A binder for this site on a helix-turn-helix DNA binding domain protein faces two kinds of chemistry. Part of the surface is helical and rich in alanine, offering small nonpolar side chains to cover. Around it lie aspartates and glutamates, whose carboxylates are costly to take out of water unless they receive a polar partner in return.

Target sequence: MLRWQQQDDRIGADEMTTPTMEVAQMARGKQITLGGVRRTIPAIDVERYERMVEQIEALYSGPEHTHERAAAVEQVGLYLVDDVDAEAVGAAMREAREAYEATKAATRAYVLMAIEDDASEAGLASALGIDRLTVRKYRGKQDRR

Starting binder, a minibinder of 63 residues: MLTEEEKEKKIRRILNRISFLIDFYYSIVRKEGMSPAIAAIFASNVLKPIARNLKEIKEIKKQ

Here is the predicted structure of the unmutated complex.
């Protein structure tokens, strides 16, 4: 039943496989993961990708920048496979900022309601994970200077 | 009229916007040390633009 073993008679397959594999990998470009999906950086762009990644890693060095570094490196790949443009990046930034501002507004409203119910400013700061000056600012109060 | 390739490219770009929103959520929650209650409110507000982006994908697939 295995009749199409038409006897792929590749000459020197083992010897040709090693150099052919490296050439084929270079011709295929560089395999990376973008958004959980394997993608190929075209061979012509691999040097540019690697150079920009090196720059990004220098800009966001250190363990405190791990998440920023990863996001920036991923953006380089997305750019080179034409999966982003300025409009898409700008829209994502605007949507993210609006979501964060809405969250801050909701937190302020919670403070205002809780203060009406005699919650302490210090207790609210602790429970909400914000400093007491922020709680006072939300109430419309400021410490003297 | 969009080809199937043009539809796929548009969809990938929208998926990247969704991924950006998710990364932003986790970055802010971690950096701010948000309490569970505030993080839940933030998740709700991040889910709104995600839902809009998913609806846009659905509309593209109908073309």
């Amino acid at each position: 039943m295995l009749r199409w073993q038409q006897q792929d008679d590749r000459i020197g397959a083992d010897e040709m496989t090693t150099p052919t594999m490296e050439v084929a990998q270079m011709a295929r470009g560089k395999q990376i993961t973008l958004g959980g999906v394997r993608r190929t950086i075209p061979a012509i762009d691999v040097e540019r990708y690697e150079r920009m990644v090196e720059q990004i890693e220098a800009l966001y060095s250190g363990p405190e920048h791990t998440h920023e570094r990863a996001a920036a490196v991923e953006q380089v790949g997305l750019y080179l496979v034409d999966d982003v443009d300025a409009e898409a990046v700008g829209a994502a930034m605007r949507e993210a900022r609006e979501a964060y501002e809405a969250t801050k507004a909701a937190t302020r409203a919670y403070v205002l309601m809780a203060i009406e119910d005699d919650a302490s400013e210090a207790g609210l700061a602790s429970a909400l994970g914000i400093d007491r000056l922020t709680v006072r600012k939300y109430r419309g109060k400021q410490d003297r200077r | 009229m969009l080809t199937e390739e043009e539809k796929e490219k548009k969809i990938r770009r929208i998926l990247n916007r969704i991924s950006f929103l998710i990364d932003f959520y986790y970055s802010i929650v971690r950096k701010e040390g948000m309490s569970p209650a505030i993080a839940a409110i933030f998740a709700s507000n991040v889910l709104k633009p995600i839902a809009r982006n998913l609806k846009e994908i659905k509309e593209i697939k109908k073309q």

The binder meets the site with two helices joined by a short loop. All structures and effects on binding described here are a prediction model's estimates, presumably reasonable but never measured. Each variant is made from, and compared with, the best design so far, called the parent sequence. Substitutions are always in the binder, and target residues are marked as such.

## Variant 1: V46I

With V46I in the second helix, computed binding goes up. Valine only grazes target A99, whereas isoleucine rests against it. The extra carbon probably closes a small gap while preserving the branched, nonpolar shape. I46 enters the parent sequence.

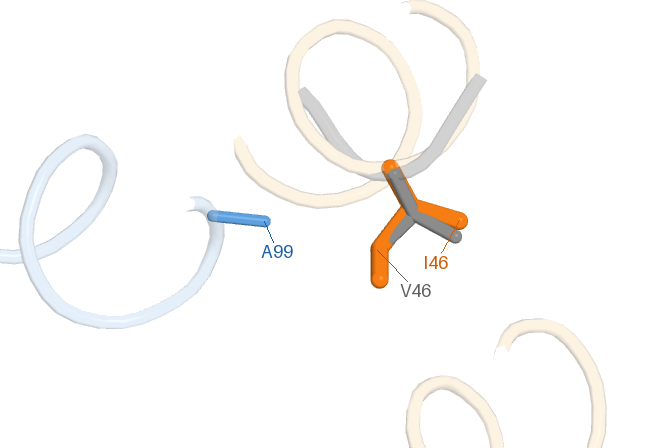
V46I beside target A99, with the old side chain gray, the new one orange and the target residue blue. In every panel, a dashed line is a polar contact in that particular model; only those that persist from model to model count as bonds in the text.

## Variant 2: F42W

The substitution F42W, also in the second helix, sends computed binding sharply down. Phenylalanine lies against target A99, Y100 and T103, but with tryptophan no reliable bound arrangement emerges. The larger indole may not fit this space, although there are no new contacts to inspect. F42 stays.

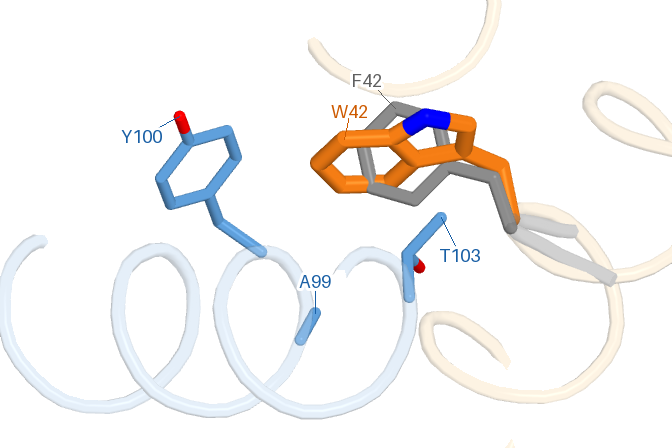
F42W with target A99, Y100 and T103.

## Variant 3: I22K, Y25F and L47Q

When I22K and Y25F in the first helix accompany L47Q in the second, computed binding goes up. None of these positions touches the target consistently, before or after. Elsewhere, binder R52 gains a salt bridge to target E95, and binder R13 stops packing against target D85. The benefit may be indirect and cannot be assigned to one substitution. All three are carried forward.

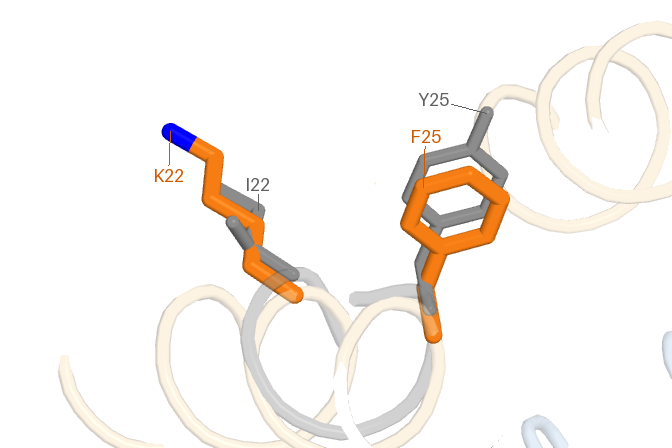
I22K and Y25F, with no target residue near enough to be drawn.

## Variant 4: L21F and E32D

Pairing L21F with E32D in the first helix brings computed binding down. F21 keeps leucine's contacts with target E95 and A96 and adds target A92. The shorter D32 still hydrogen-bonds to target Y100 but no longer lies against it. Packing also disappears between binder R12 and target D83, and between binder R17 and target A88. Either substitution could be responsible, and neither is kept.

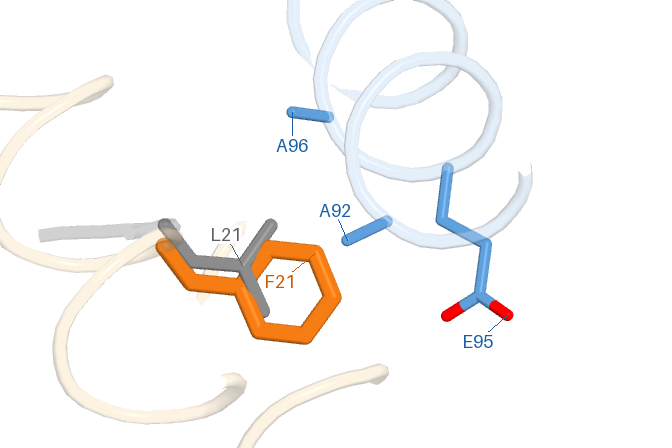
L21F with target A92, E95 and A96.

## Variant 5: K31I, F42E and I46R

Together, K31I, F42E and I46R drive computed binding far down, and the binder can no longer be placed with confidence. The substitutions remove the lysine that pairs with target E68 and put charges on two second-helix positions that cover target A99 and its neighbours. Burying those charges is plausibly expensive, but the three effects cannot be separated. The parent sequence stands.

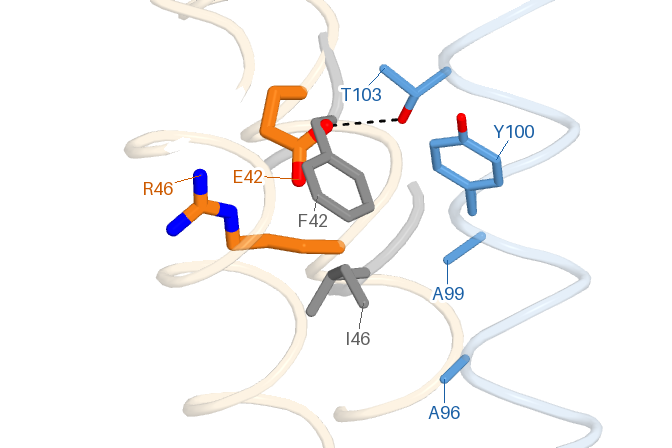
F42E and I46R with target A96, A99, Y100 and T103.

## Variant 6: R12Y

After R12Y, early in the first helix, computed binding goes down steeply. Arginine packs against target R39 and D83 and forms a salt bridge with the latter. Tyrosine merely brushes target V37 and D83, and binder D23 now sits near the like charge of target E74. The ion pair appears to be worth more than any relief from separating two arginines. R12 is retained.

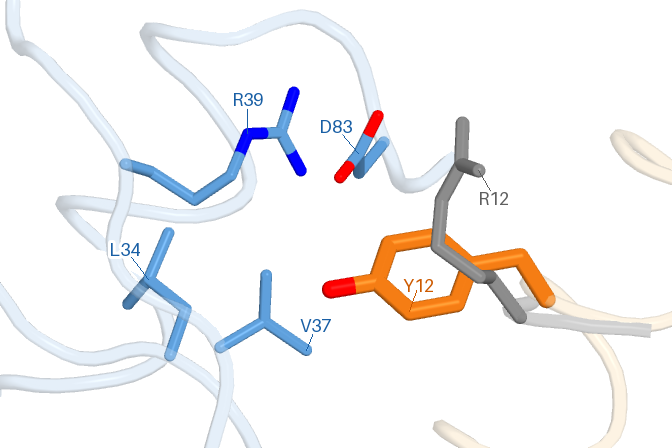
R12Y with target L34, V37, R39 and D83.

## Variant 7: K31M

Near the end of the first helix, K31M takes computed binding a long way down. Lysine forms a salt bridge with target E68, while methionine finds no lasting partner. Since the two side chains are similar in length, the likely cause is the loss of a polar group able to engage this acidic edge. The substitution is dropped.

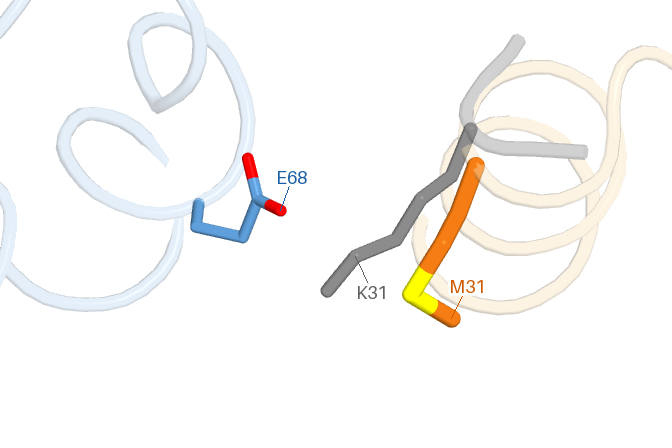
K31M with target E68.

## Variant 8: N16A

The first-helix substitution N16A moves computed binding up. Asparagine touches target L78 and hydrogen-bonds to the backbone of target D83. Alanine gives up that bond and packs against both residues. Binder D23 also comes against target A71, though close to the like charge of target E74. A small side chain may let the helix settle more snugly, and alanine's preference for helices may help too. A16 joins the parent sequence.

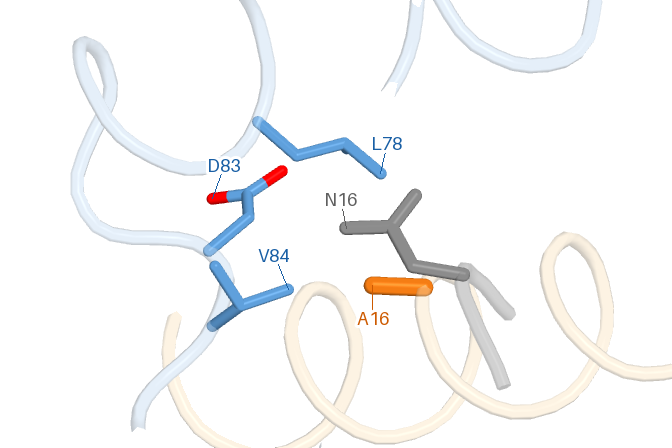
N16A with target L78, D83 and V84.

## Variant 9: E32Y

With E32Y at the end of the first helix, computed binding goes far down. Glutamate both packs against target Y100 and hydrogen-bonds to it, whereas the new tyrosine hardly reaches it. An aromatic ring apparently cannot reproduce that geometry, even with another ring nearby. E32 remains.

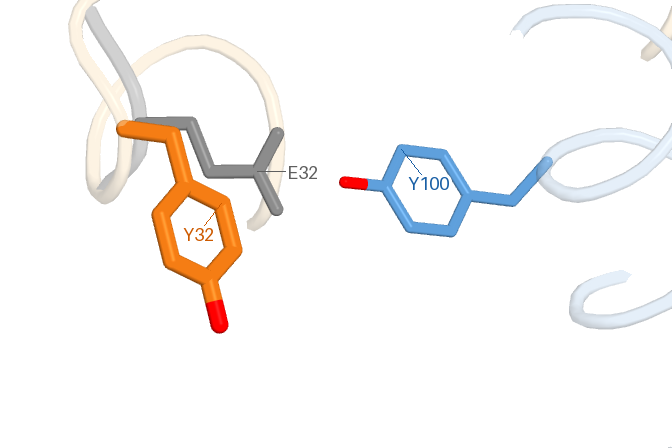
E32Y with target Y100.

## Variant 10: D23N and K31D

Combining D23N and K31D in the first helix sends computed binding up. N23 stays against target A71 and turns an encounter between like charges into a hydrogen bond with target E74. D31 gives up lysine's salt bridge and nestles against target E64, H65, T66 and H67. It hydrogen-bonds to the backbone of target T66, H67 and E68, and to the side chain of target H67.

This resembles helix capping, in which a carboxylate accepts bonds from the exposed amides at the start of a helix. There are possible costs: D31 lies near the negative target E68, binder R30 loses a hydrogen bond to target H67, and binder E32 loses its hold on target Y100. Either substitution could supply the net gain, and both are carried forward.

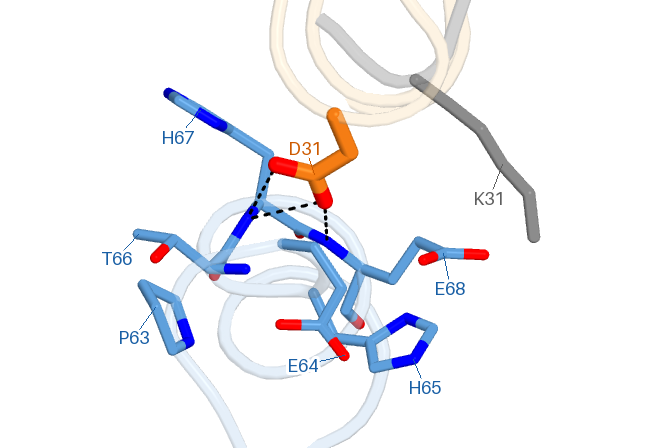
K31D with target P63, E64, H65, T66, H67 and E68.

## Variant 11: E32K and A37Q

E32K, together with A37Q in the second helix, leaves computed binding about level. Where E32 now only skims target Y100, lysine forms a salt bridge with target E68. Glutamine adds a hydrogen bond to the backbone of target A127, where alanine had no steady contact. Binder R12 gains packing against target R39, but binder R17 and I46 lose theirs against target A88 and A96, respectively. The new polar bonds may do little more than replace bonds to water. Neither substitution is adopted.

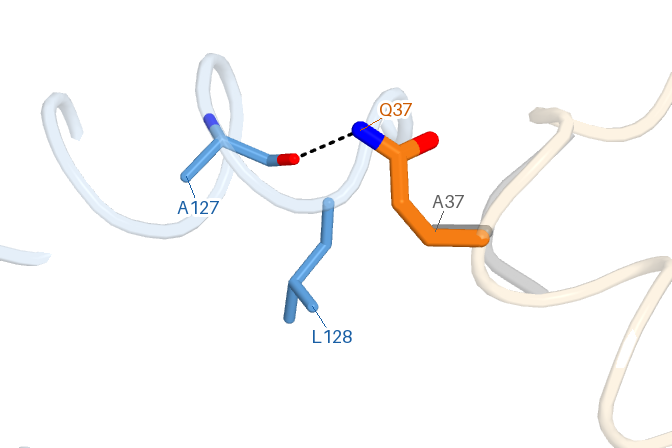
A37Q with target A127 and L128.

## Variant 12: R17K

R17K, midway along the first helix, makes no clear difference to computed binding. Arginine rests on target A88, and lysine reaches both target A88 and A92. Binder R13 also gains packing against target V84 and D85. Position 17 forms no salt bridge, so the hydrocarbon portion of either side chain presumably serves. The parent sequence keeps R17.

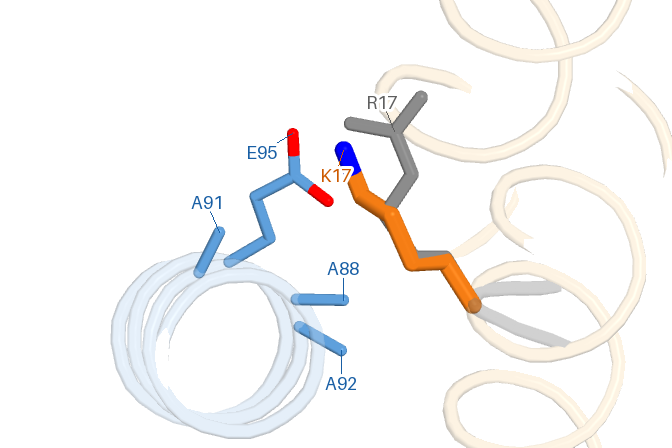
R17K with target A88, A91, A92 and E95.

## Variant 13: R17K, Q47E and K62A

When R17K comes with Q47E and K62A in the second helix, computed binding holds steady. K17 again touches target A88 and A92, while positions 47 and 62 have no persistent target contact in either form. Charge changes at these two positions seem tolerated, at least together. None of the three is kept.

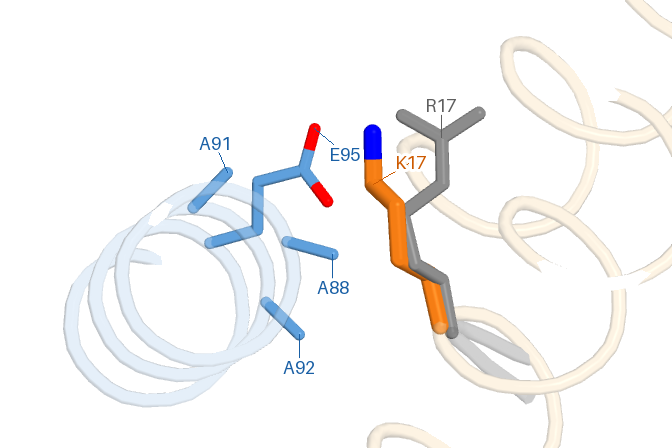
R17K in the triple variant, with target A88, A91, A92 and E95.

## Variant 14: R17I

With R17I, computed binding is essentially unchanged. Isoleucine keeps the contact with target A88 and adds target A92, and binder R13 gains contacts with target V84 and the backbone of target D83. Binder A16, F24 and I46 each lose some packing. A positive charge thus appears dispensable at position 17, but removing it brings no advantage, and R17 stays.

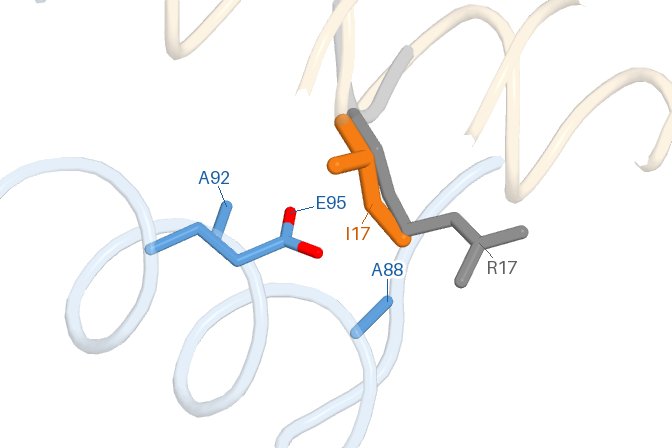
R17I with target A88, A92 and E95.

## Variant 15: S19K

The first-helix substitution S19K pushes computed binding sharply down. Serine's hydrogen bond to target E74 becomes a salt bridge, but binder N23 loses its own bond to that glutamate. Binder A16 also stops packing against target D83, as does binder Y26 against target H67. New contacts from binder K9, R12 and E32 do not compensate. Lysine is probably too long for this close approach and disturbs its neighbours, so its complementary charge is not enough. S19 is retained.

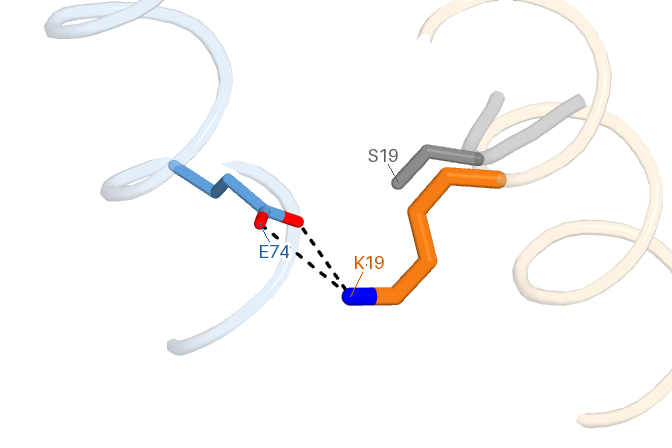
S19K with target E74.

## Variant 16: K9R, R17M and Y26W

Three first-helix substitutions, K9R, R17M and Y26W, leave computed binding much as it was. R9 preserves the salt bridge to target D82, M17 shifts its contact from target A88 to target A92, and W26 lies against target H67 as tyrosine did. Binder D31 loses its bond to that histidine's side chain. Each replacement does roughly the old job, which may explain the even result. The parent sequence is unchanged.

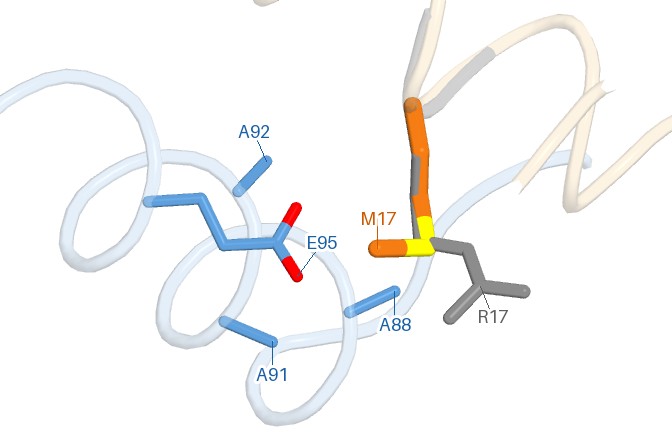
R17M with target A88, A91, A92 and E95.

## Variant 17: F24L and D31H

With F24L and D31H, both in the first helix, computed binding goes down a great deal. Leucine still touches target M93 and A96 but lacks phenylalanine's contact with target Y100. Histidine loses the whole network that aspartate makes from target E64 to E68. Binder L21 also slips from target E95 and A96 to target A92, and binder Y26 leaves target H67. Both substitutions could contribute to the loss, and both are discarded.

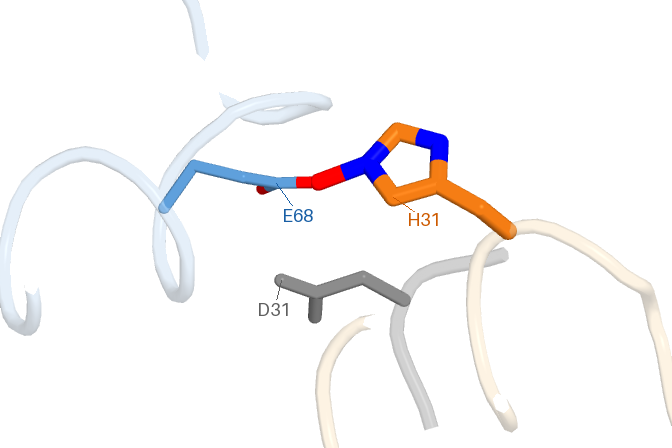
D31H with target E68, the old binder superimposed on the new pose.

## Variant 18: A43G

After A43G in the second helix, computed binding stays about the same. Neither residue makes a stable contact with the target. Glycine generally destabilizes helices, but no such cost is evident in this prediction. A43 remains.

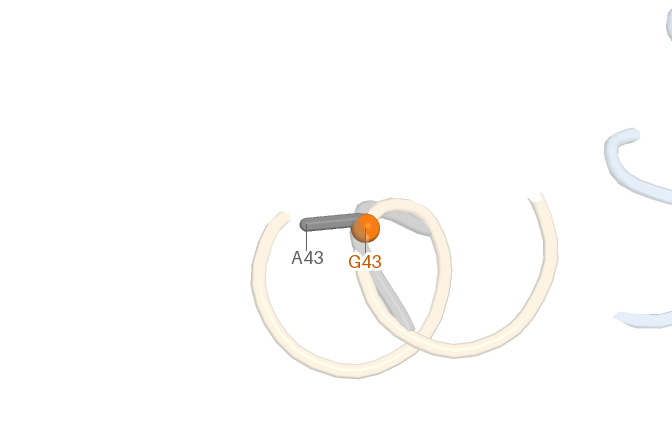
A43G, with no target residue near enough to be drawn.

## Variant 19: D31R

The charge reversal D31R leaves computed binding roughly where it was. Aspartate's hydrogen-bond network vanishes, and arginine only grazes target E68. Meanwhile binder R30 bonds to the backbone of target P63 and binder E32 regains its bond and packing with target Y100, although binder I46 loses touch with target A96. The neighbours may be compensating, which suggests that this end of the helix has more than one workable arrangement. D31 is kept.

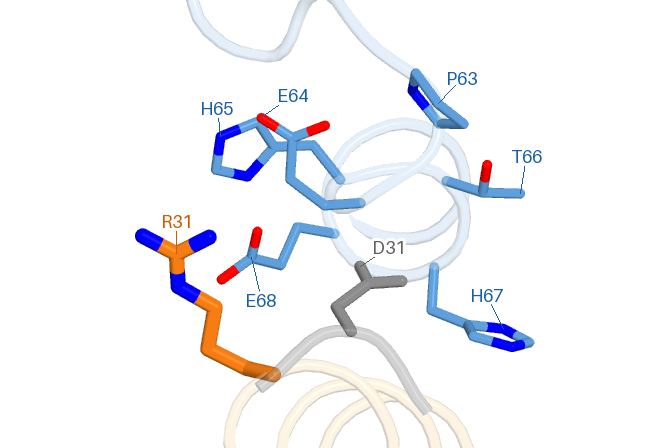
D31R with target P63, E64, H65, T66, H67 and E68.

## The resulting design

The best design is variant 10, which carries N16A, I22K, D23N, Y25F, K31D, V46I and L47Q. Its computed binding is far above that of the starting binder, and its interface is predicted with confidence.

Final sequence: MLTEEEKEKKIRRILARISFLKNFFYSIVRDEGMSPAIAAIFASNIQKPIARNLKEIKEIKKQ

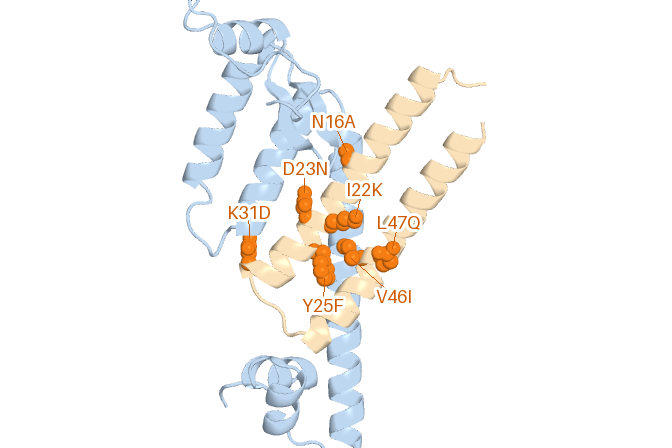
The final complex, with the target pale blue, the binder pale orange and side chains that differ from the start shown as orange spheres.

## What the site asks of a binder

The predictions favor a closely fitted nonpolar centre. Binder F20, L21, F24, I28, F42 and I46 cover the target helix from A92 to T103, with isoleucine preferred to valine at 46 and phenylalanine strongly preferred to tryptophan at 42. At binder position 16, alanine suits target L78 and D83 better than asparagine does.

Around that centre, they favor polar partners of suitable length. Basic side chains at binder positions 9, 12 and 13 meet target D82, D83 and D85, with the most direct evidence for R12, and binder R52 pairs with target E95. Target E74 is served by the short, neutral hydrogen-bond donors S19 and N23 of the binder. Binder position 31 can use aspartate against the target backbone, lysine against target E68, or arginine with rearranged neighbours. Position 17 is permissive, accepting arginine, lysine or isoleucine about equally.

The predictions argue against tyrosine at binder positions 12 or 32, lysine at 19, methionine at 31 and extra bulk at 42. Charges at 42 and 46, leucine at 24 and histidine at 31 are also suspect, though each appears only in combination. A new contact is best judged together with the contacts its neighbours gain or lose.